Researcher: The target is a PIN domain-containing protein: MIHSVRFICVLDTNVIYPIEIRDLLFWFAHYDLYTPKWSEHIFDEWAEVMKRKGVSEEEISKRLAKANKAFPDAFVSNYSGLISGLELPDKNDRHVLAAAIKTNANVIVTNNIKDFPKAYLSSFGLSAKTADDFLTDIIDLNPEEAIKAFKEMVLYRRNPDLDEFEVLDILRKRGLKDTADFLHSQL

The starting design is a 69-residue minibinder: QSPEDEAIDRIAYQLEDLSDKLDDEMEAAGLIGTATYKEKMDLLFKEFAENLSDADRELFKAVFNVYFQ

Computed backbone of the complex, before any changes:
Amino acid sequence: MIHSVRFICVLDTNVIYPIEIRDLLFWFAHYDLYTPKWSEHIFDEWAEVMKRKGVSEEEISKRLAKANKAFPDAFVSNYSGLISGLELPDKNDRHVLAAAIKTNANVIVTNNIKDFPKAYLSSFGLSAKTADDFLTDIIDLNPEEAIKAFKEMVLYRRNPDLDEFEVLDILRKRGLKDTADFLHSQL
Amino acid sequence: QSPEDEAIDRIAYQLEDLSDKLDDEMEAAGLIGTATYKEKMDLLFKEFAENLSDADRELFKAVFNVYFQ
Repeated sequence: MIHSVRFICVLDTNVIYPIEIRDLLFWFAHYDLYTPKWSEHIFDEWAEVMKRKGVSEEEISKRLAKANKAFPDAFVSNYSGLISGLELPDKNDRHVLAAAIKTNANVIVTNNIKDFPKAYLSSFGLSAKTADDFLTDIIDLNPEEAIKAFKEMVLYRRNPDLDEFEVLDILRKRGLKDTADFLHSQL
Repeated sequence: QSPEDEAIDRIAYQLEDLSDKLDDEMEAAGLIGTATYKEKMDLLFKEFAENLSDADRELFKAVFNVYFQ
């Protein structure tokens, strides 16, 4: 019956731009295993990564639009006024924290944990987690639904036509070792 | 992120861009899920891999080795 307990999570650009991590995060969100949040600035950074990697402007626009269509409530705005009052090791990460504060998020999902000091985030009621740690926590809370989401991702994985174990091997190589091992144990 | 991880991301994004364009073409033709679709996608992957440098091809294999089979 507990339907109101969900992690509200700001997804940092560095967990969105790796295709394999993004796919699993988005499929878990599609199954309502957590509530994703992002901002225009995060999407601008993602667009810059895609451009640097050679994706056409037309395709970049389509990918951003798909994400917003899939998760229409994920967009956070009106956070820029918070940025100047925040102190992080990298000033360019402050927009992520500002969005998290603005949307009352529980977690910032990022692979750059050092950029989000634990004590400082705790003062805002926030924590930072790597994608691997975050995804294992989600699986642990809802293993049956997480497995369903993973199997659906494998089924709809566009290219190439890989089986579940091949996808797990890719996830391990892309920094999701604990997630892949946990999913493997549930198959 | 390591230089190898950045190269893998770049390769994966380039392949995704090409495959998305083929998917759009096949969807418009009503061919998604057909043998023709699979054949064209396999050819796209083969040609993409053939045009990579030897170093980039080894990185591609490390993540997407099924593409070369």

Where do they meet?

Modeller: Binder helix 1 runs past target Y17, I19 and M50, among charged target residues including R22, K53, E59 and R63. Helix 2 meets the target loop around P160, and helix 3 reaches target E20, I170 and R174. All structures and outcomes here come from computation, not experiment.

Researcher: Calling the best design so far the parent, how does D5Q+A12F+D20F+A28E rank against it?

Modeller: Below it in predicted binding. All four substitutions lie in helix 1, and D20F removes a salt bridge to target R63. The variant cannot be placed reliably, so its new contacts are unknown and no single substitution can be blamed.

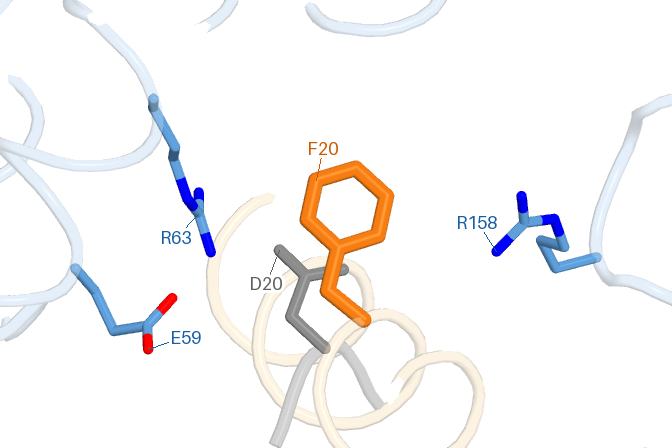
Binder D20F with target E59, R63 and R158, showing the old side chain in gray, the new in orange and target residues in blue. These views use one predicted model apiece and draw its polar contacts as dashes; the text counts only contacts that most of the models share.

Researcher: Would you keep D23F+V63I+Y67W or drop it?

Modeller: Drop it; predicted binding suffers. Binder D23 pairs with target R158, which phenylalanine cannot do by charge. In helix 3, V63 rests against target R174, and Y67 against target N159 and P160. Larger residues might crowd these spots, but there is no dependable structure to check.

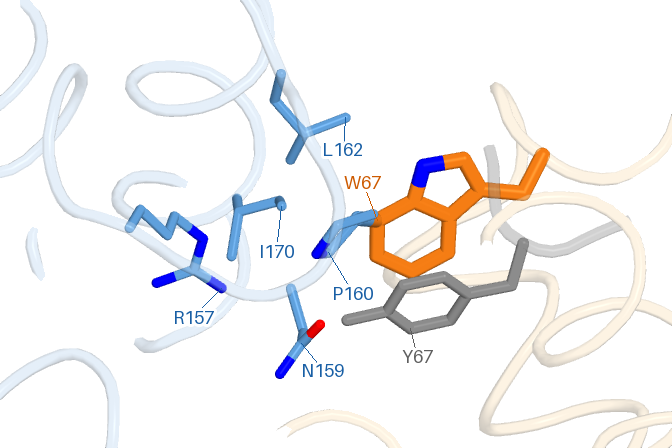
Binder Y67W with target R157, N159, P160, L162 and I170.

Researcher: Would the binder bind better or worse after Q14Y?

Modeller: Worse, by prediction. Binder Q14, in helix 1, only grazes target K53, yet with tyrosine the binding arrangement becomes uncertain. The ring may be hard to accommodate, though the contacts don't explain the loss.

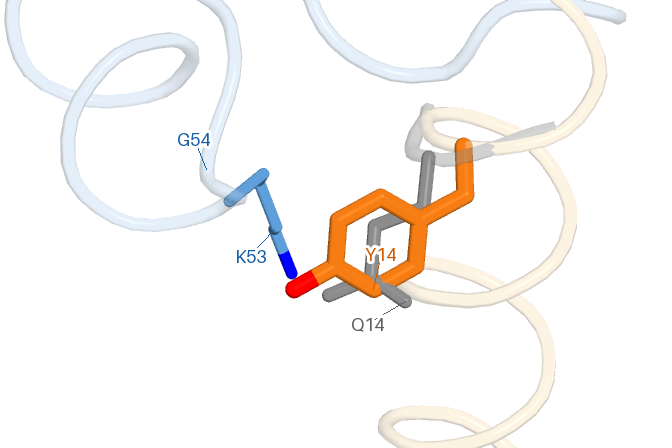
Binder Q14Y with target K53 and G54.

Researcher: Briefly, how does D23E fare against the parent?

Modeller: About equally, in the model. The longer acid keeps the salt bridge to target R158, suggesting that either length serves. Elsewhere, binder D5 gains a salt bridge to target R174, while binder D9 nears the like-charged target E20. The parent stays.

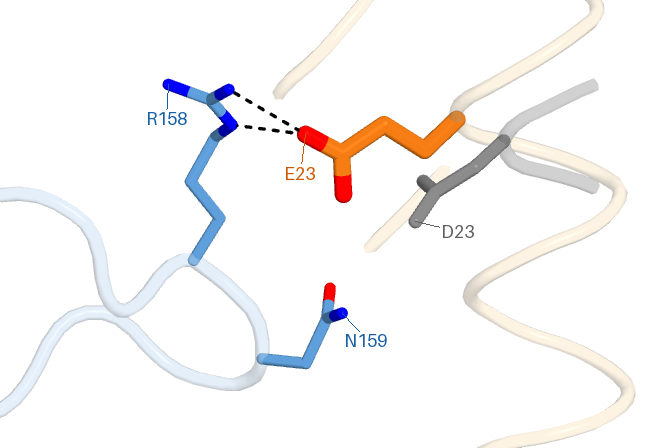
Binder D23E with target R158 and N159.

Researcher: Is binding preserved in I32L+D42N?

Modeller: Preserved and improved, as predicted, so this becomes the parent. Binder loop residue 32 has no consistent target contact before or after. In helix 2, the now neutral N42 brushes target P160, and M41 gains packing against target R158. These small changes don't clearly account for the gain.

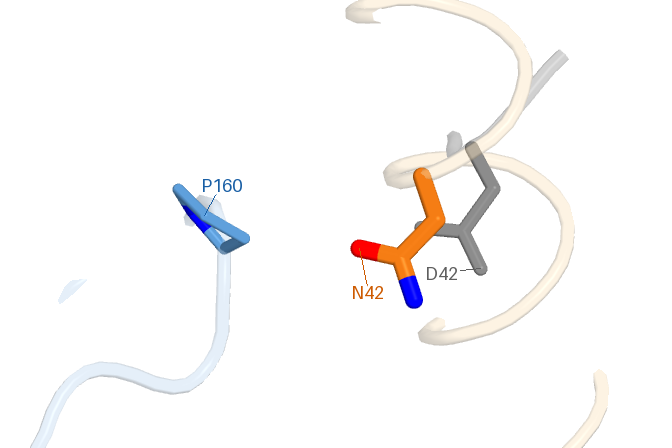
Binder D42N with target P160.

Researcher: Evaluate A12V+D20E+D23P+K38L: better binder, worse or equivalent?

Modeller: A far worse predicted binder, with no trustworthy placement. Binder A12 and K38 hardly reach the target, but D20 forms salt bridges with target R63 and R158, and binder D23 with R158. Proline removes that second acid and lacks the backbone NH a helix needs, so it may also distort helix 1.

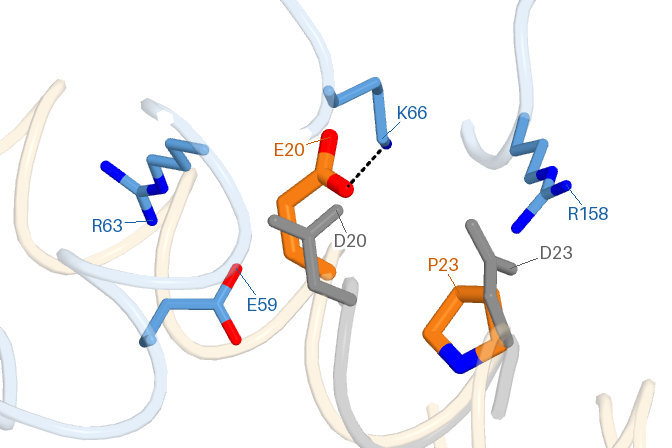
Binder D20E+D23P with target E59, R63, K66 and R158.

Researcher: Where does Q1L+M41L+F64T+Y67S rank?

Modeller: Below the parent in predicted binding. Binder L1 loses glutamine's hydrogen bond to target Y17, while L41 still meets target R158. In helix 3, both aromatic rings had touched target I170. Their small replacements find hydrogen bonds, T64 to target R157 and S67 to target D23, W27 and the M153 backbone. But the binder shifts, and its R10, V63 and V66 lose their packing. The new polar contacts apparently don't repay those losses.

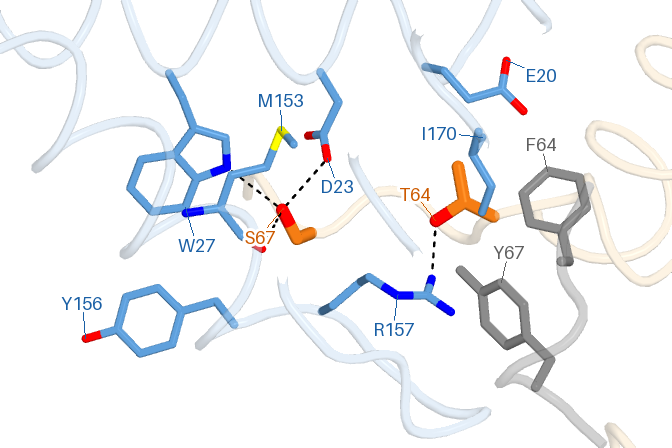
Binder F64T+Y67S with target E20, D23, W27, R157 and I170, the old binder overlaid on the new pose.

Researcher: Keep or drop E16S+L18A+M26L+F45Y?

Modeller: Keep it as the new parent; modelled binding improves. In helix 1, E16 had salt bridges to target R22 and R63, whereas S16 simply hydrogen-bonds to R63. In helix 2, the ring at 45 moves from target N159 to P160. Binder residues 18 and 26 make no lasting target contact. Credit can't be assigned, but the E16 salt bridges appear dispensable in this combination.

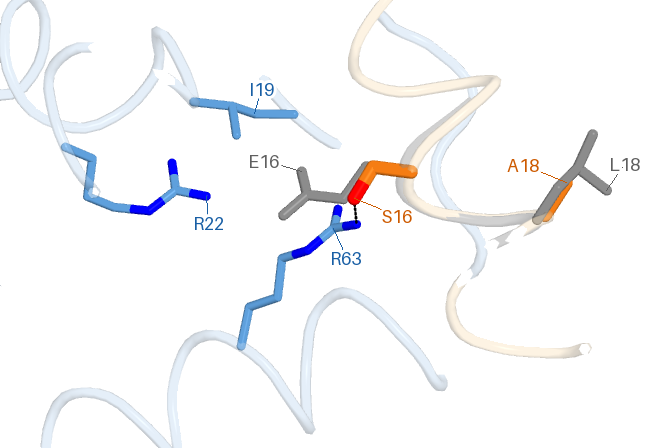
Binder E16S+L18A with target I19, R22 and R63.

Researcher: Is binding better or worse after D17F+D20E?

Modeller: Far worse, by prediction. Binder F17 leans on target E59 but gives up aspartate's hydrogen bond to the target S56 backbone. Binder residue 20 trades target R63 and N159 for a salt bridge to K62, and the binder moves. This stretch of helix 1 may need short polar side chains to stay seated.

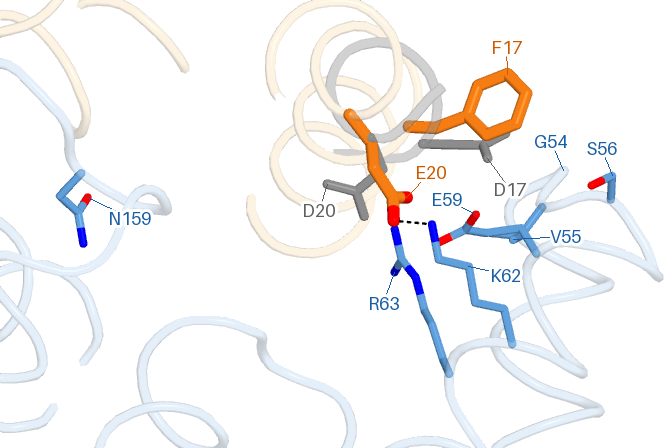
Binder D17F+D20E with target S56, E59, K62, R63 and N159.

Researcher: How does D9S+Y37F+Y45F+A62I fare?

Modeller: Much worse in the model, and its position is unresolved. Binder D9 had lain against target Y17, P18 and K53 and paired with R174; serine lacks that charge. Binder Y37 and Y45, against target R158 and P160, lose their hydroxyls, and binder residue 62 grows bulkier beside target K173. Any of these could contribute.

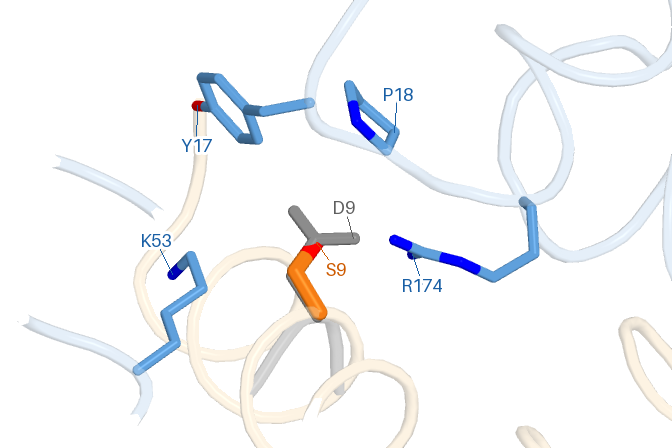
Binder D9S with target Y17, P18, K53 and R174, the variant overlaid on the parent's pose.

Researcher: Does Y13F+Q14I+D17N+K38T preserve binding?

Modeller: No, predicted binding is greatly reduced, with no reliable complex. Binder Y13 nestles among target Y17, I19, M50 and V55, hydrogen-bonding to R22, W46 and the Y17 backbone. Phenylalanine keeps the ring but lacks the hydroxyl. That is a plausible cause, although D17N also alters the partner of target S56. Binder Q14 and K38 had only marginal contacts.

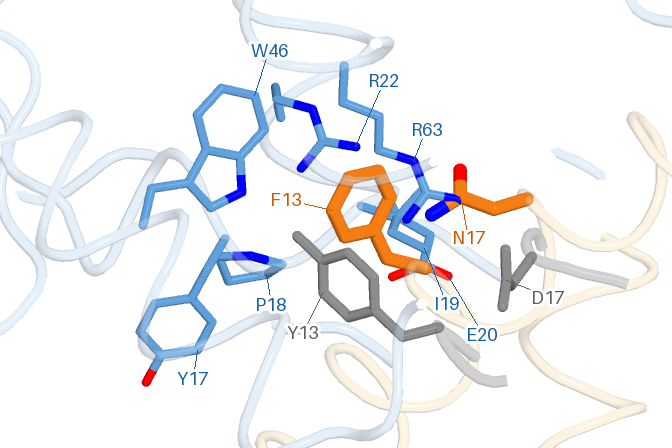
Binder Y13F+D17N with target Y17, I19, R22, W46 and R63, the variant overlaid on the parent's pose.

Researcher: Evaluate A62S: better, worse or equivalent?

Modeller: A better predicted binder, and it becomes the parent. This helix 3 residue hydrogen-bonds to target K173 through its backbone, whether alanine or serine. The added hydroxyl shows no new target contact, so the gain is unexplained.

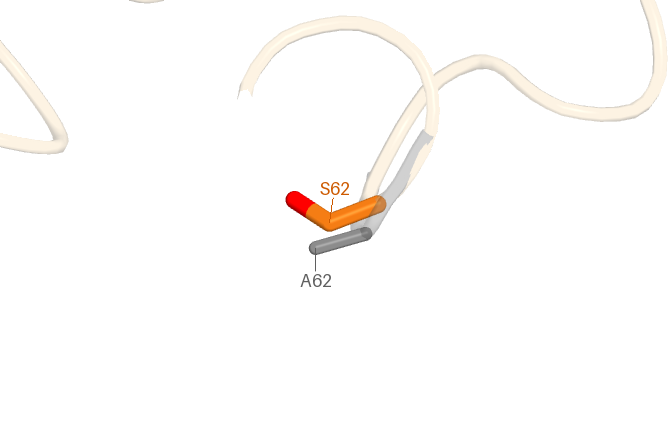
Binder A62S, with no target residue near enough to draw.

Researcher: How should E6K+Y13F+D24S+V63L be ranked?

Modeller: Far below the parent in predicted binding, without a settled placement. The binder's Y13 hydroxyl is missing again, which strengthens that suspicion. However, D24S also removes a salt bridge to target K62, E6K puts a positive charge near target K53, and V63L reshapes a side chain lying against target K173 and R174.

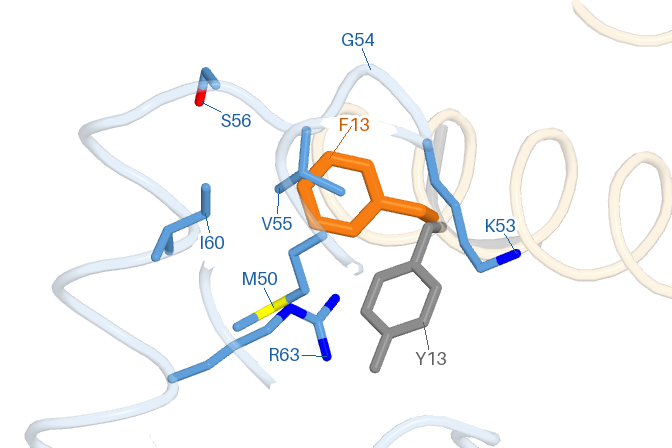
Binder Y13F with target M50, K53, V55 and R63, the variant overlaid on the parent's pose.

Researcher: Would you keep E6D+D17T+D20N+A35E or drop it?

Modeller: Drop it; computed binding suffers badly, and the new contacts can't be determined. Binder D17 had bonded to the target S56 backbone, and threonine, branched and less suited to helices, may not reproduce that. D20N gives up the salt bridge to target R63. Binder E6 had bonded to target K53 through its backbone, while A35, in helix 2, had no regular target partner.

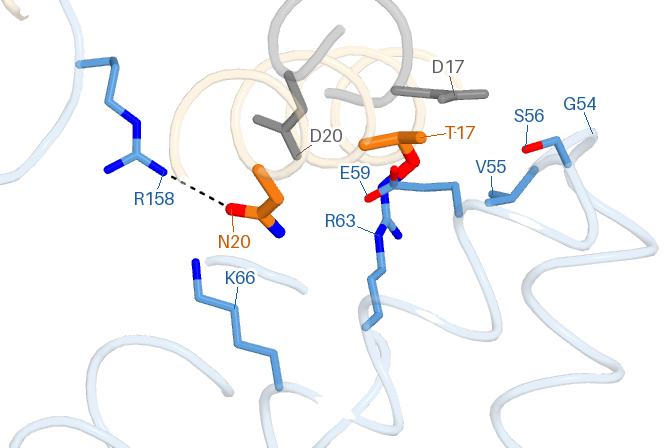
Binder D17T+D20N with target V55, S56, E59 and R63.

Researcher: Would binding be better or worse after E6D+D20N+F64Y?

Modeller: Better, by prediction, and all three are carried forward. Binder D6 keeps the backbone hydrogen bond to target K53. Binder N20 loses its links to target R63 and N159, but replaces repulsion from E59 with a hydrogen bond. Binder Y64 retains packing against target E20 and I170 and adds a hydrogen bond to E20. Either new bond could help. Since E6D+D20N also appears in the previous variant, that loss probably involves D17T or A35E, unless F64Y compensates here.

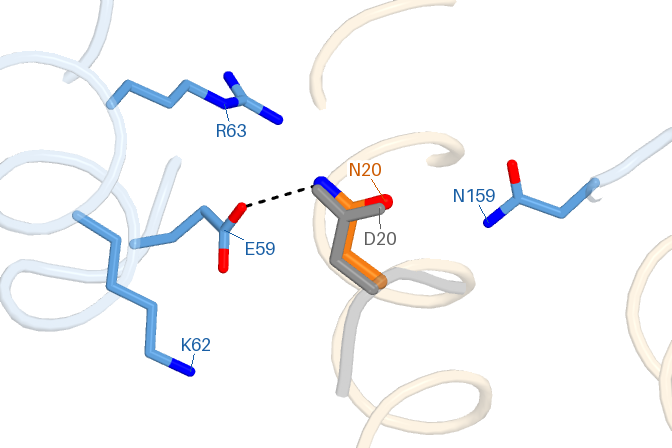
Binder D20N with target E59, K62, R63 and N159.

Researcher: Which design is best overall?

Modeller: That last variant, which has a confidently modelled interface and is predicted to bind far better than the start. It carries E6D+E16S+L18A+D20N+M26L+I32L+D42N+F45Y+A62S+F64Y.

Its sequence is: QSPEDDAIDRIAYQLSDASNKLDDELEAAGLLGTATYKEKMNLLYKEFAENLSDADRELFKSVYNVYFQ

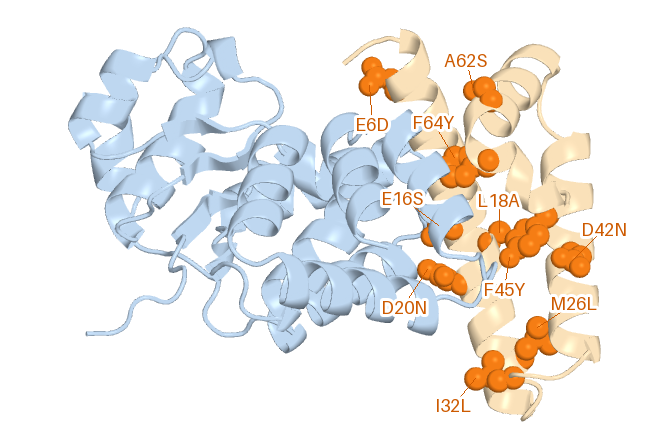
The final complex, with the target pale blue, the binder pale orange and side chains that differ from the start as orange spheres.

Researcher: What does this target want from a binder?

Modeller: The predictions favor a helix 1 anchored by tyrosine at 13, combining packing with hydrogen bonds to target Y17, R22 and W46. They favor acids at binder 9, 23 and 24, facing target R174, R158 and K62 respectively, with either acid serving at 23. Short polar residues suit the stretch between: serine at 16 for target R63, aspartate at 17 for target S56, and asparagine at 20 for target E59.

On the other helices, the favored design lays binder Y37, Y45 and Y67 against the target loop from R157 to P160, binder V63 against target K173 and R174, and binder Y64 against target E20 and I170. Serine is preferred to alanine at binder 62.

The predictions argue against tyrosine at binder 14. More tentatively, since these substitutions come only in groups, they disfavor removing the Y13 hydroxyl, replacing D9 or D17, putting a larger residue at 20, losing the acid at 23, or shrinking the aromatics at 64 and 67.